# Tuning a minibinder against a Vibrio GTP-binding protein

The target was a GTP-binding protein from Vibrio, possibly a single domain of it.

Target sequence: MIKDDRPFHPMRLWEACHQHLTKGVFRSKGFFWFPTRDDVSLLWSQANGNVGLEVTGFWRASVIEDESQNFTIEHKQRLQDKIDSVESRFGDRRCRLTVIGQENEVDNFIDALQACFLNEQELKQWRNGASFEDPWPNKATKLKQHLCY

Starting minibinder, 84 residues: SKYDLPLSEANFKGILKIVKKGSKKQLQSLVDFYSDNKKYFSSNKDYRLMKALYKRLPTPENKQKMEEAIEALKKNAGGKKLTD

Modelled complex:
């Protein structure tokens, strides 16, 4: 299992999927986020050599930060209570991925994905307004999916 | 969603091999995966999985999981009343 509050570096994740996603990684599934798309939770759906991504919803931390919303005080408090129930440096933003397959290939893939999280310097850069290249499609789409289905 | 494909029979058979002969680490990975991804296990796959788990580890907890899977399978036969 991969659990971390940090976002994935979009370009490093792209490269890791090309280099470390092998046939013995049967499935991986979960949710994650990018610093370039910090308003939304992304569905991770991988089967064999293909990765599918789609938006699953907005982070509550993103919704409550949107000053154009006219939430009542009671509604804001309920959102904040749910955010506070999540152990994360980034509101309710977090990553959770489960991976199943052959042991050595799963271990290699997990290690590659863990190396894709922003490090402390990249987090500082992001907080200071740094942009990151994001090669992933902006709409729900399948990546590499034409290889295996 | 179009990316929310069912668990393929080929990959499910790989998962069954993990249940039958996998390491403790692989079994833990399966527990984690199943807990988060139960919706991708049809009632038939769920029964096959829990039956294999009970056969490998015949604990009272695993017997109960198999029995719950049998009840869910009966229920999902489901638009018709089951005959015993």
């Amino acid at each position: 299992m991969i659990k971390d509050d940090r976002p994935f570096h979009p370009m490093r994740l792209w490269e890791a999927c090309h280099q470390h996603l092998t046939k013995g990684v049967f499935r991986s599934k979960g949710f994650f986020w990018f610093p370039t798309r910090d308003d939304v939770s992304l569905l991770w759906s991988q089967a064999n050599g293909n990765v599918g991504l789609e938006v699953t919803g907005f982070w509550r931390a993103s919704v409550i930060e949107d000053e154009s919303q006219n939430f009542t005080i009671e509604h804001k408090q309920r959102l904040q209570d749910k955010i506070d129930s999540v152990e994360s440096r980034f509101g309710d933003r977090r990553c959770r991925l489960t991976v199943i397959g052959q042991e050595n290939e799963v271990d290699n893939f997990i290690d590659a994905l863990q190396a894709c999280f922003l490090n402390e310097q990249e987090l500082k850069q992001w907080r200071n307004g740094a942009s990151f290249e994001d090669p992933w499609p902006n709409k729900a789409t399948k990546l590499k999916q034409h290889l295996c289905y | 969603s179009k990316y929310d494909l069912p668990l393929s029979e080929a990959n499910f058979k790989g998962i069954l091999k993990i249940v039958k002969k996998g390491s403790k680490k692989q079994l833990q990975s399966l527990v984690d995966f199943y807990s988060d991804n139960k919706k991708y296990f049809s009632s038939n796959k769920d029964y096959r999985l829990m039956k294999a788990l009970y056969k490998r580890l015949p604990t009272p907890e695993n017997k109960q999981k198999m029995e719950e899977a049998i009840e869910a399978l009966k229920k999902n036969a489901g638009g018709k009343k089951l005959t015993d």

The site lay mostly on the target's β-strands. It offered hydrophobic surface at Phe26 and Ile100, positive charges at Arg27 and Lys29, and small residues at Ser45 and Gly52. All structures and outcomes here were computed, so every statement about binding is a prediction from a modelled interface rather than a measurement.

## Step 1: L5E and K25F

The binder's loop residue Leu5 grazed target Arg27, while Lys25 in helix 2 lay against target Glu103 and paired with Asp107. Together, the changes were predicted to be strongly deleterious, and no reliable pose emerged. Losing a positive charge beside two acids may have hurt, but neither change was tested alone.

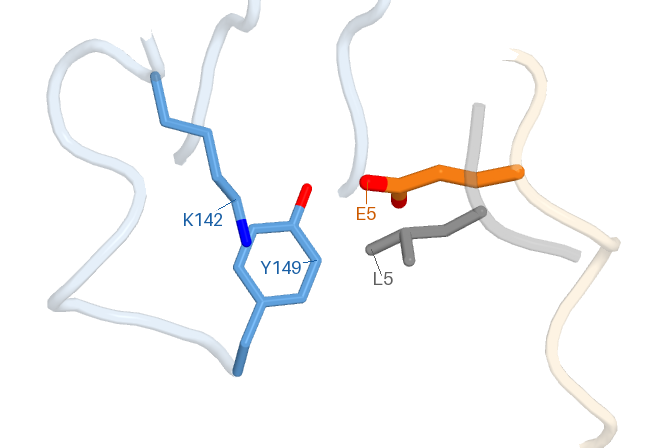
L5E overlaid on the earlier pose near target Lys142 and Tyr149, with the old side chain gray, the new one orange and target residues blue. These views use one predicted model apiece and draw its polar contacts as dashes; the discussion ignores those that don't recur across predictions.

## Step 2: L5I and L30Y

Again from the starting design, Leu5 was replaced, along with Leu30 in helix 2, which rested on target Ile100. This variant was expected to be a much weaker binder and could not be placed confidently. Tyrosine may have crowded Ile100, though the isoleucine could also have been responsible.

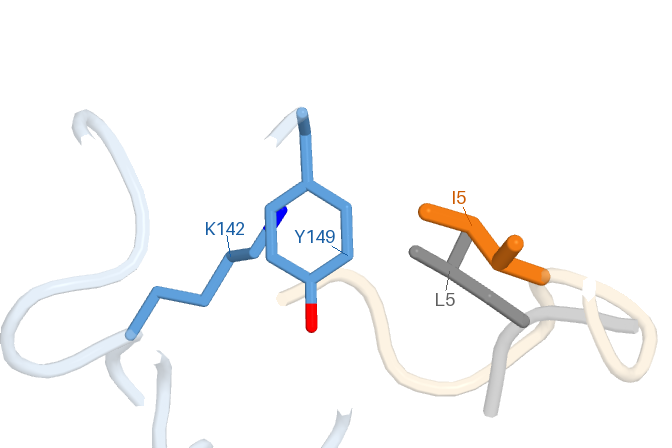
L5I overlaid on the earlier pose, with target Lys142 and Tyr149.

## Step 3: K2P and L5P

Prolines replaced Lys2, which had no lasting target contact, and Leu5, which brushed target Arg27. The pair was predicted to strengthen binding greatly and entered the working design.

Pro2 only skimmed target Lys142, but Pro5's backbone hydrogen-bonded to Arg27. Binder Asp4 gained a salt bridge to target Arg27 and a hydrogen bond to Ser45, while binder Tyr3 left target Gly52. Proline restricts backbone motion, so either or both may have steadied the loop in a useful shape.

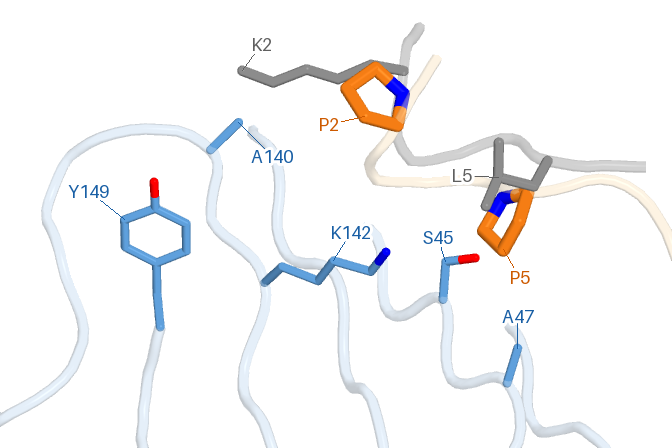
L5P and K2P, with target Ser45, Ala47 and Lys142.

## Step 4: P5F and Y40L

Pro5 held its backbone bond to target Arg27, and Tyr40 in helix 2 both touched and hydrogen-bonded to target Lys29. Replacing them was predicted to be beneficial, and both changes were carried forward.

Phe5 lay across target Asn50, Val51 and Gly52, and Leu40 met target Lys29 and Leu43. Binder Ser8 gained a hydrogen bond to target Asn48, and binder Ile15 and Ile18 settled on target Phe26, although the Asp4–Ser45 bond and some other contacts went. Glycine leaves a strand's surface open, which plausibly suited a flat aromatic ring.

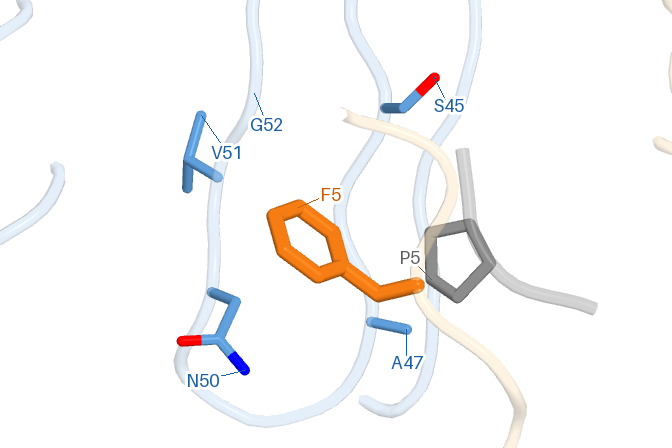
P5F, with target Ser45, Asn50, Val51 and Gly52.

## Step 5: L40Y

Leu40, resting against target Lys29 and Leu43, was returned to tyrosine. The result was expected to be a stronger binder and became the working design.

Tyr40 touched the same residues, perhaps covering them more fully, and binder Gln26 gained contact with target Glu103. This suggested that Phe5 had driven the previous gain.

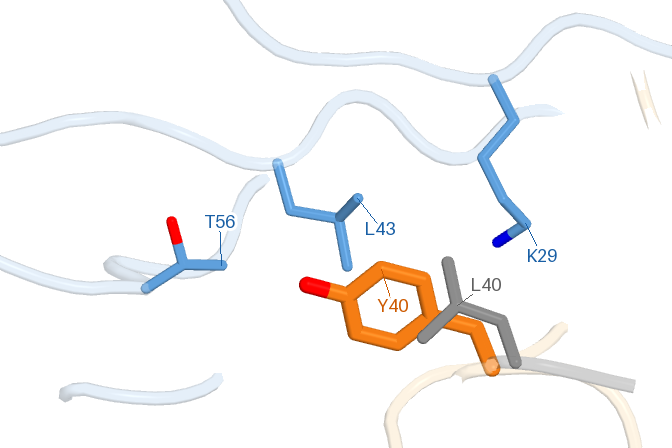
L40Y, with target Lys29, Leu43 and Thr56.

## Step 6: I18L

Ile18 in helix 1 sat against target Phe26 and Gly101. Leucine was predicted to weaken binding sharply, leaving no dependable pose. Since the two side chains are isomers, the position of the branch probably mattered to the fit.

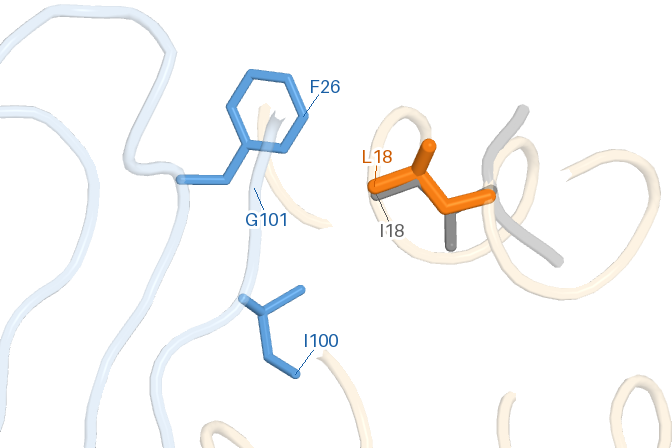
I18L overlaid on the earlier pose, with target Phe26, Ile100 and Gly101.

## Step 7: D46K

Asp46 in helix 3 formed a salt bridge with target Arg27. Reversing its charge was predicted to be highly deleterious, and the binder's placement became uncertain. Lysine likely turned an attraction into a repulsion.

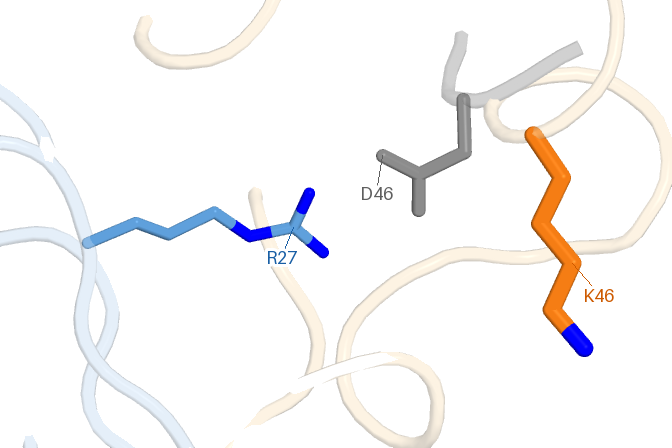
D46K overlaid on the earlier pose, with target Arg27.

## Step 8: P6Y

Pro6, in the binder's opening loop, hydrogen-bonded through its backbone to target Asn48. Tyrosine was predicted to weaken binding. That bond survived, so the contacts did not explain the decline; added bulk was one possible cause.

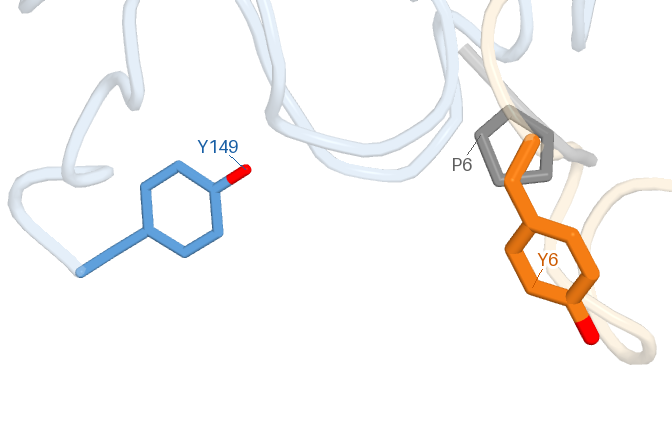
P6Y, with target Tyr149.

## Step 9: Y3I

In the same loop, Tyr3 leaned on target Gly52 and Leu143. The isoleucine variant was expected to be a far weaker binder, and its pose was unresolved. A shorter, branched side chain probably could not cover the surface reached by the ring.

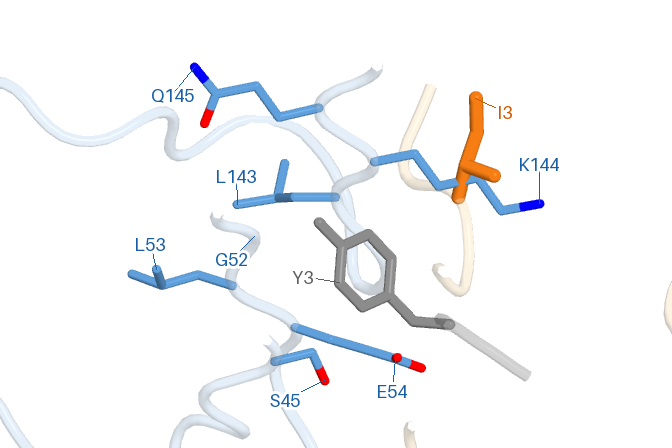
Y3I overlaid on the earlier pose, with target Gly52, Glu54 and Leu143.

## Step 10: Y3D and D46E

These changes took Tyr3's ring off target Gly52 and Leu143 and lengthened the acid paired with target Arg27. They were predicted to weaken binding severely, with no trustworthy complex. Given step 9, losing the ring may have been enough, so glutamate's own effect remained unknown.

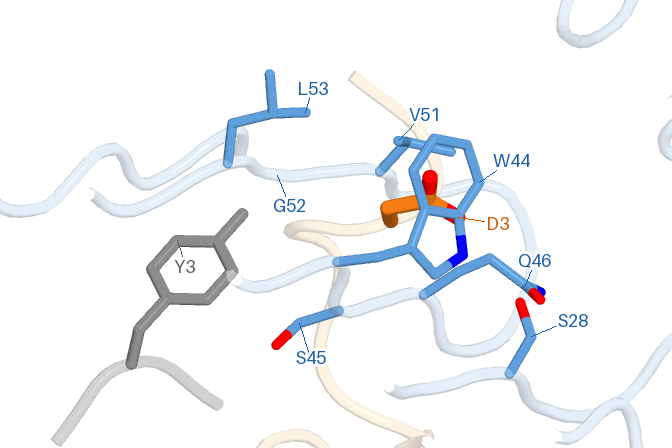
Y3D overlaid on the earlier pose, with target Ser45, Val51 and Gly52.

## Step 11: P2E

Binder Pro2 made only glancing contact with target Lys142. Glutamate was predicted to be strongly deleterious and gave no clear pose. So slight a contact hardly explained this; proline may instead have served by constraining the loop.

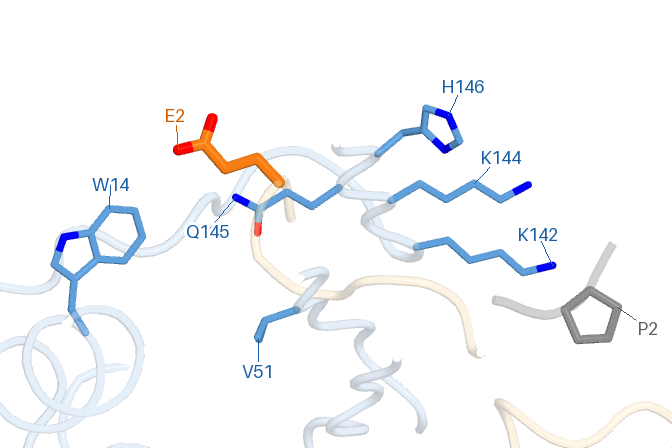
P2E overlaid on the earlier pose, with target Lys142, Lys144 and Gln145.

## Step 12: F33Y

Phe33 in helix 2 spanned target Arg27, Ser28, Lys29, Thr98 and Ile100. Adding a hydroxyl was predicted to be roughly neutral, and the working design kept phenylalanine.

Tyr33 retained those contacts and hydrogen-bonded to Arg27, but binder Gln26 and Phe41 lost their packing against target Glu103 and Arg27, respectively. The gain and losses may have cancelled.

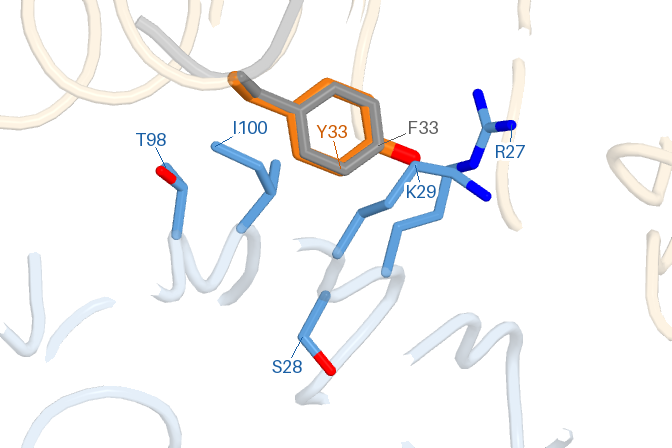
F33Y, with target Arg27, Ser28, Lys29, Thr98 and Ile100.

## Step 13: F5P and I18L

In the working design, Phe5 covered target Ser45, Asn50, Val51, Gly52 and Gln145, while Ile18 met target Phe26 and Gly101. The double variant was expected to be a much weaker binder.

Pro5 recovered its backbone bond to target Arg27, and Leu18 touched target Ile100 and Gly101. Binder Asp4 gained contacts, but Pro6 and Ser8 lost target Asn48, and Ile15 lost target Phe26. This resembled a reversal of step 4, although either change could have contributed.

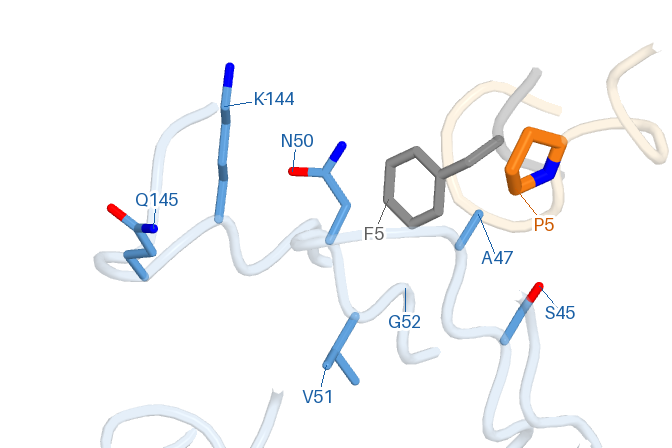
F5P, with target Ser45, Asn50, Val51, Gly52 and Gln145.

## Step 14: Q26N

Gln26 in helix 2 hydrogen-bonded to the backbone of target Gly101 and lay against Glu103. Shortening it was predicted to be very deleterious, and no convincing pose was found. Asparagine has the same amide but one fewer methylene, so it probably fell short of the backbone.

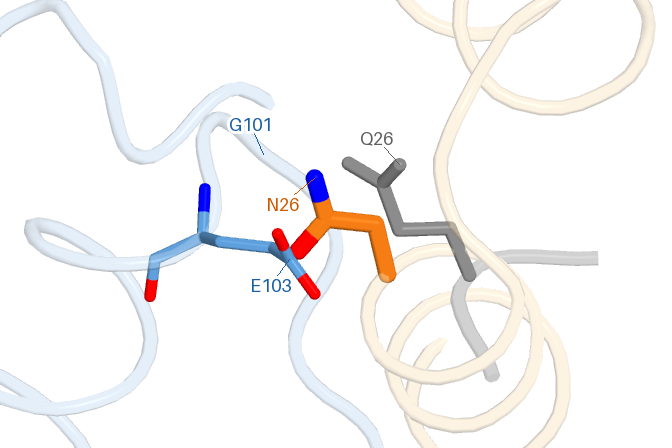
Q26N overlaid on the earlier pose, with target Gly101 and Glu103.

## Step 15: P6A

Alanine replaced Pro6, whose backbone bonded to target Asn48. This was predicted to be about neutral, so proline stayed. The bond persisted, though binder Asp36 lost its salt bridge to target Arg96. Alongside step 8, this suggested that a small side chain sufficed here.

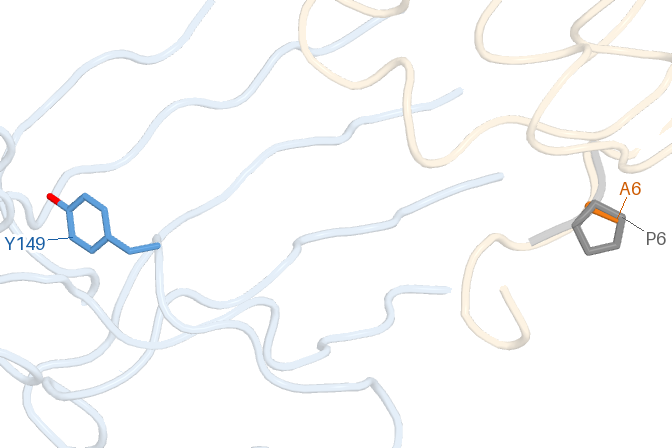
P6A, with target Tyr149.

## Step 16: P6Y and F41N

Pro6, the partner of target Asn48, was changed together with Phe41, a binder loop residue lying on target Arg27 and Lys29. The combination was predicted to weaken binding greatly.

Tyr6 lost the bond and merely brushed target Ala47, and Asn41 made no stable contact. Binder Phe5 and Gln26 also lost some packing. The drop exceeded that for P6Y alone, suggesting that Phe41's ring usefully covered the long stems of the basic side chains.

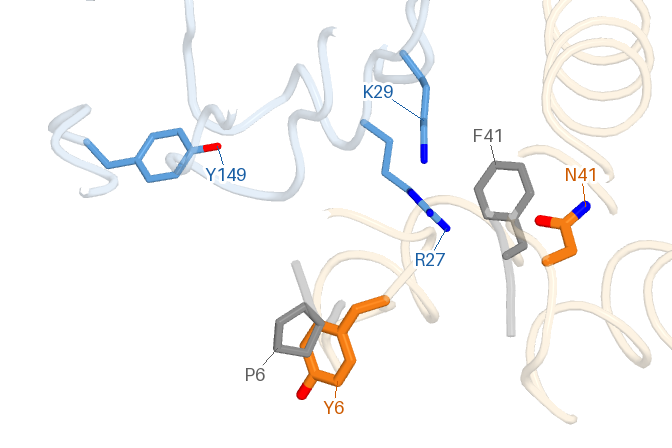
P6Y and F41N, with target Arg27, Lys29 and Tyr149.

## Step 17: D46F

Phenylalanine replaced the binder aspartate paired with target Arg27. A far weaker binder was expected, and the model offered no reliable placement. Aromatic rings can stack on arginine, but here that apparently could not substitute for the negative charge.

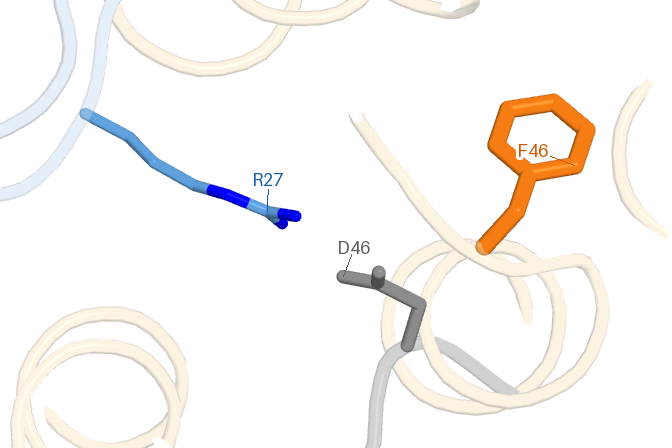
D46F overlaid on the earlier pose, with target Arg27.

## Step 18: F5P and S23T

Phe5 covered the patch around target Gly52, while binder loop residue Ser23 just reached target Glu103. Changing both was predicted to be strongly deleterious.

Thr23 touched and hydrogen-bonded to Glu103, Pro5's backbone bonded to target Arg27, and binder Ile15 and Ile18 reached target Ile100. However, the bonds from Pro6 and Ser8 to target Asn48 vanished again, and binder Leu7 left Arg27. The parallel with step 13 pointed to the loss of Phe5 as the likely cause.

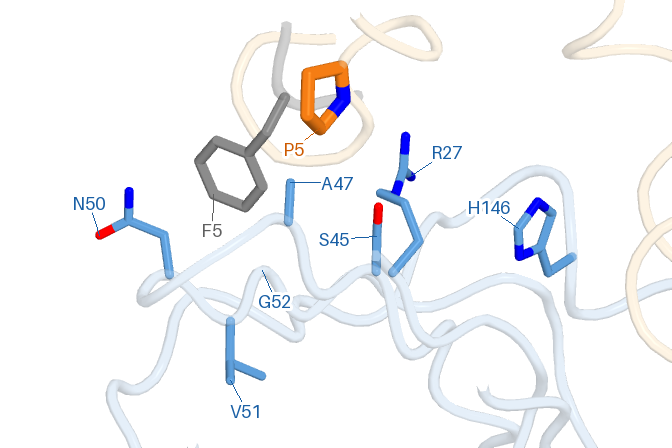
F5P, with target Arg27, Ser45, Asn50, Val51 and Gly52.

## What the predictions favored

The best design came from step 5. It differed from the start only by K2P and L5F, had a confidently modelled interface, and was expected to be a much stronger binder.

Final sequence: SPYDFPLSEANFKGILKIVKKGSKKQLQSLVDFYSDNKKYFSSNKDYRLMKALYKRLPTPENKQKMEEAIEALKKNAGGKKLTD

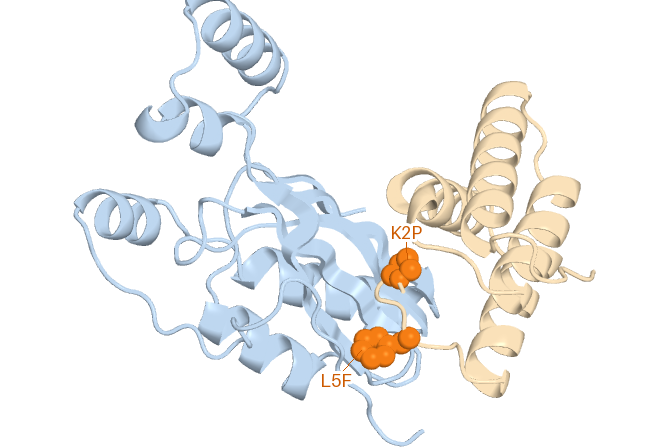
The final complex, with the target pale blue, the binder pale orange and side chains that differ from the start as orange spheres.

In the binder's opening loop, the predictions favored proline at position 2, aromatic rings at 3 and 5 around target Gly52, and a compact residue at 6, whose backbone joined Ser8 in bonding to target Asn48.

Further along, they favored isoleucine at 18 against target Phe26, glutamine at 26 to reach target Gly101, and aromatics at 33, 40 and 41 over the patch around target Arg27 and Lys29, with aspartate at 46 to pair with that arginine. Binder Leu30 remained on target Ile100, though it was never changed alone.

The changes to avoid, by these predictions, were removing those rings, Pro2 or the charge at 46, and adding bulk at 6. Even conservative swaps at 18 and 26 were costly, suggesting that this surface needed the right shape and reach as well as the right chemistry.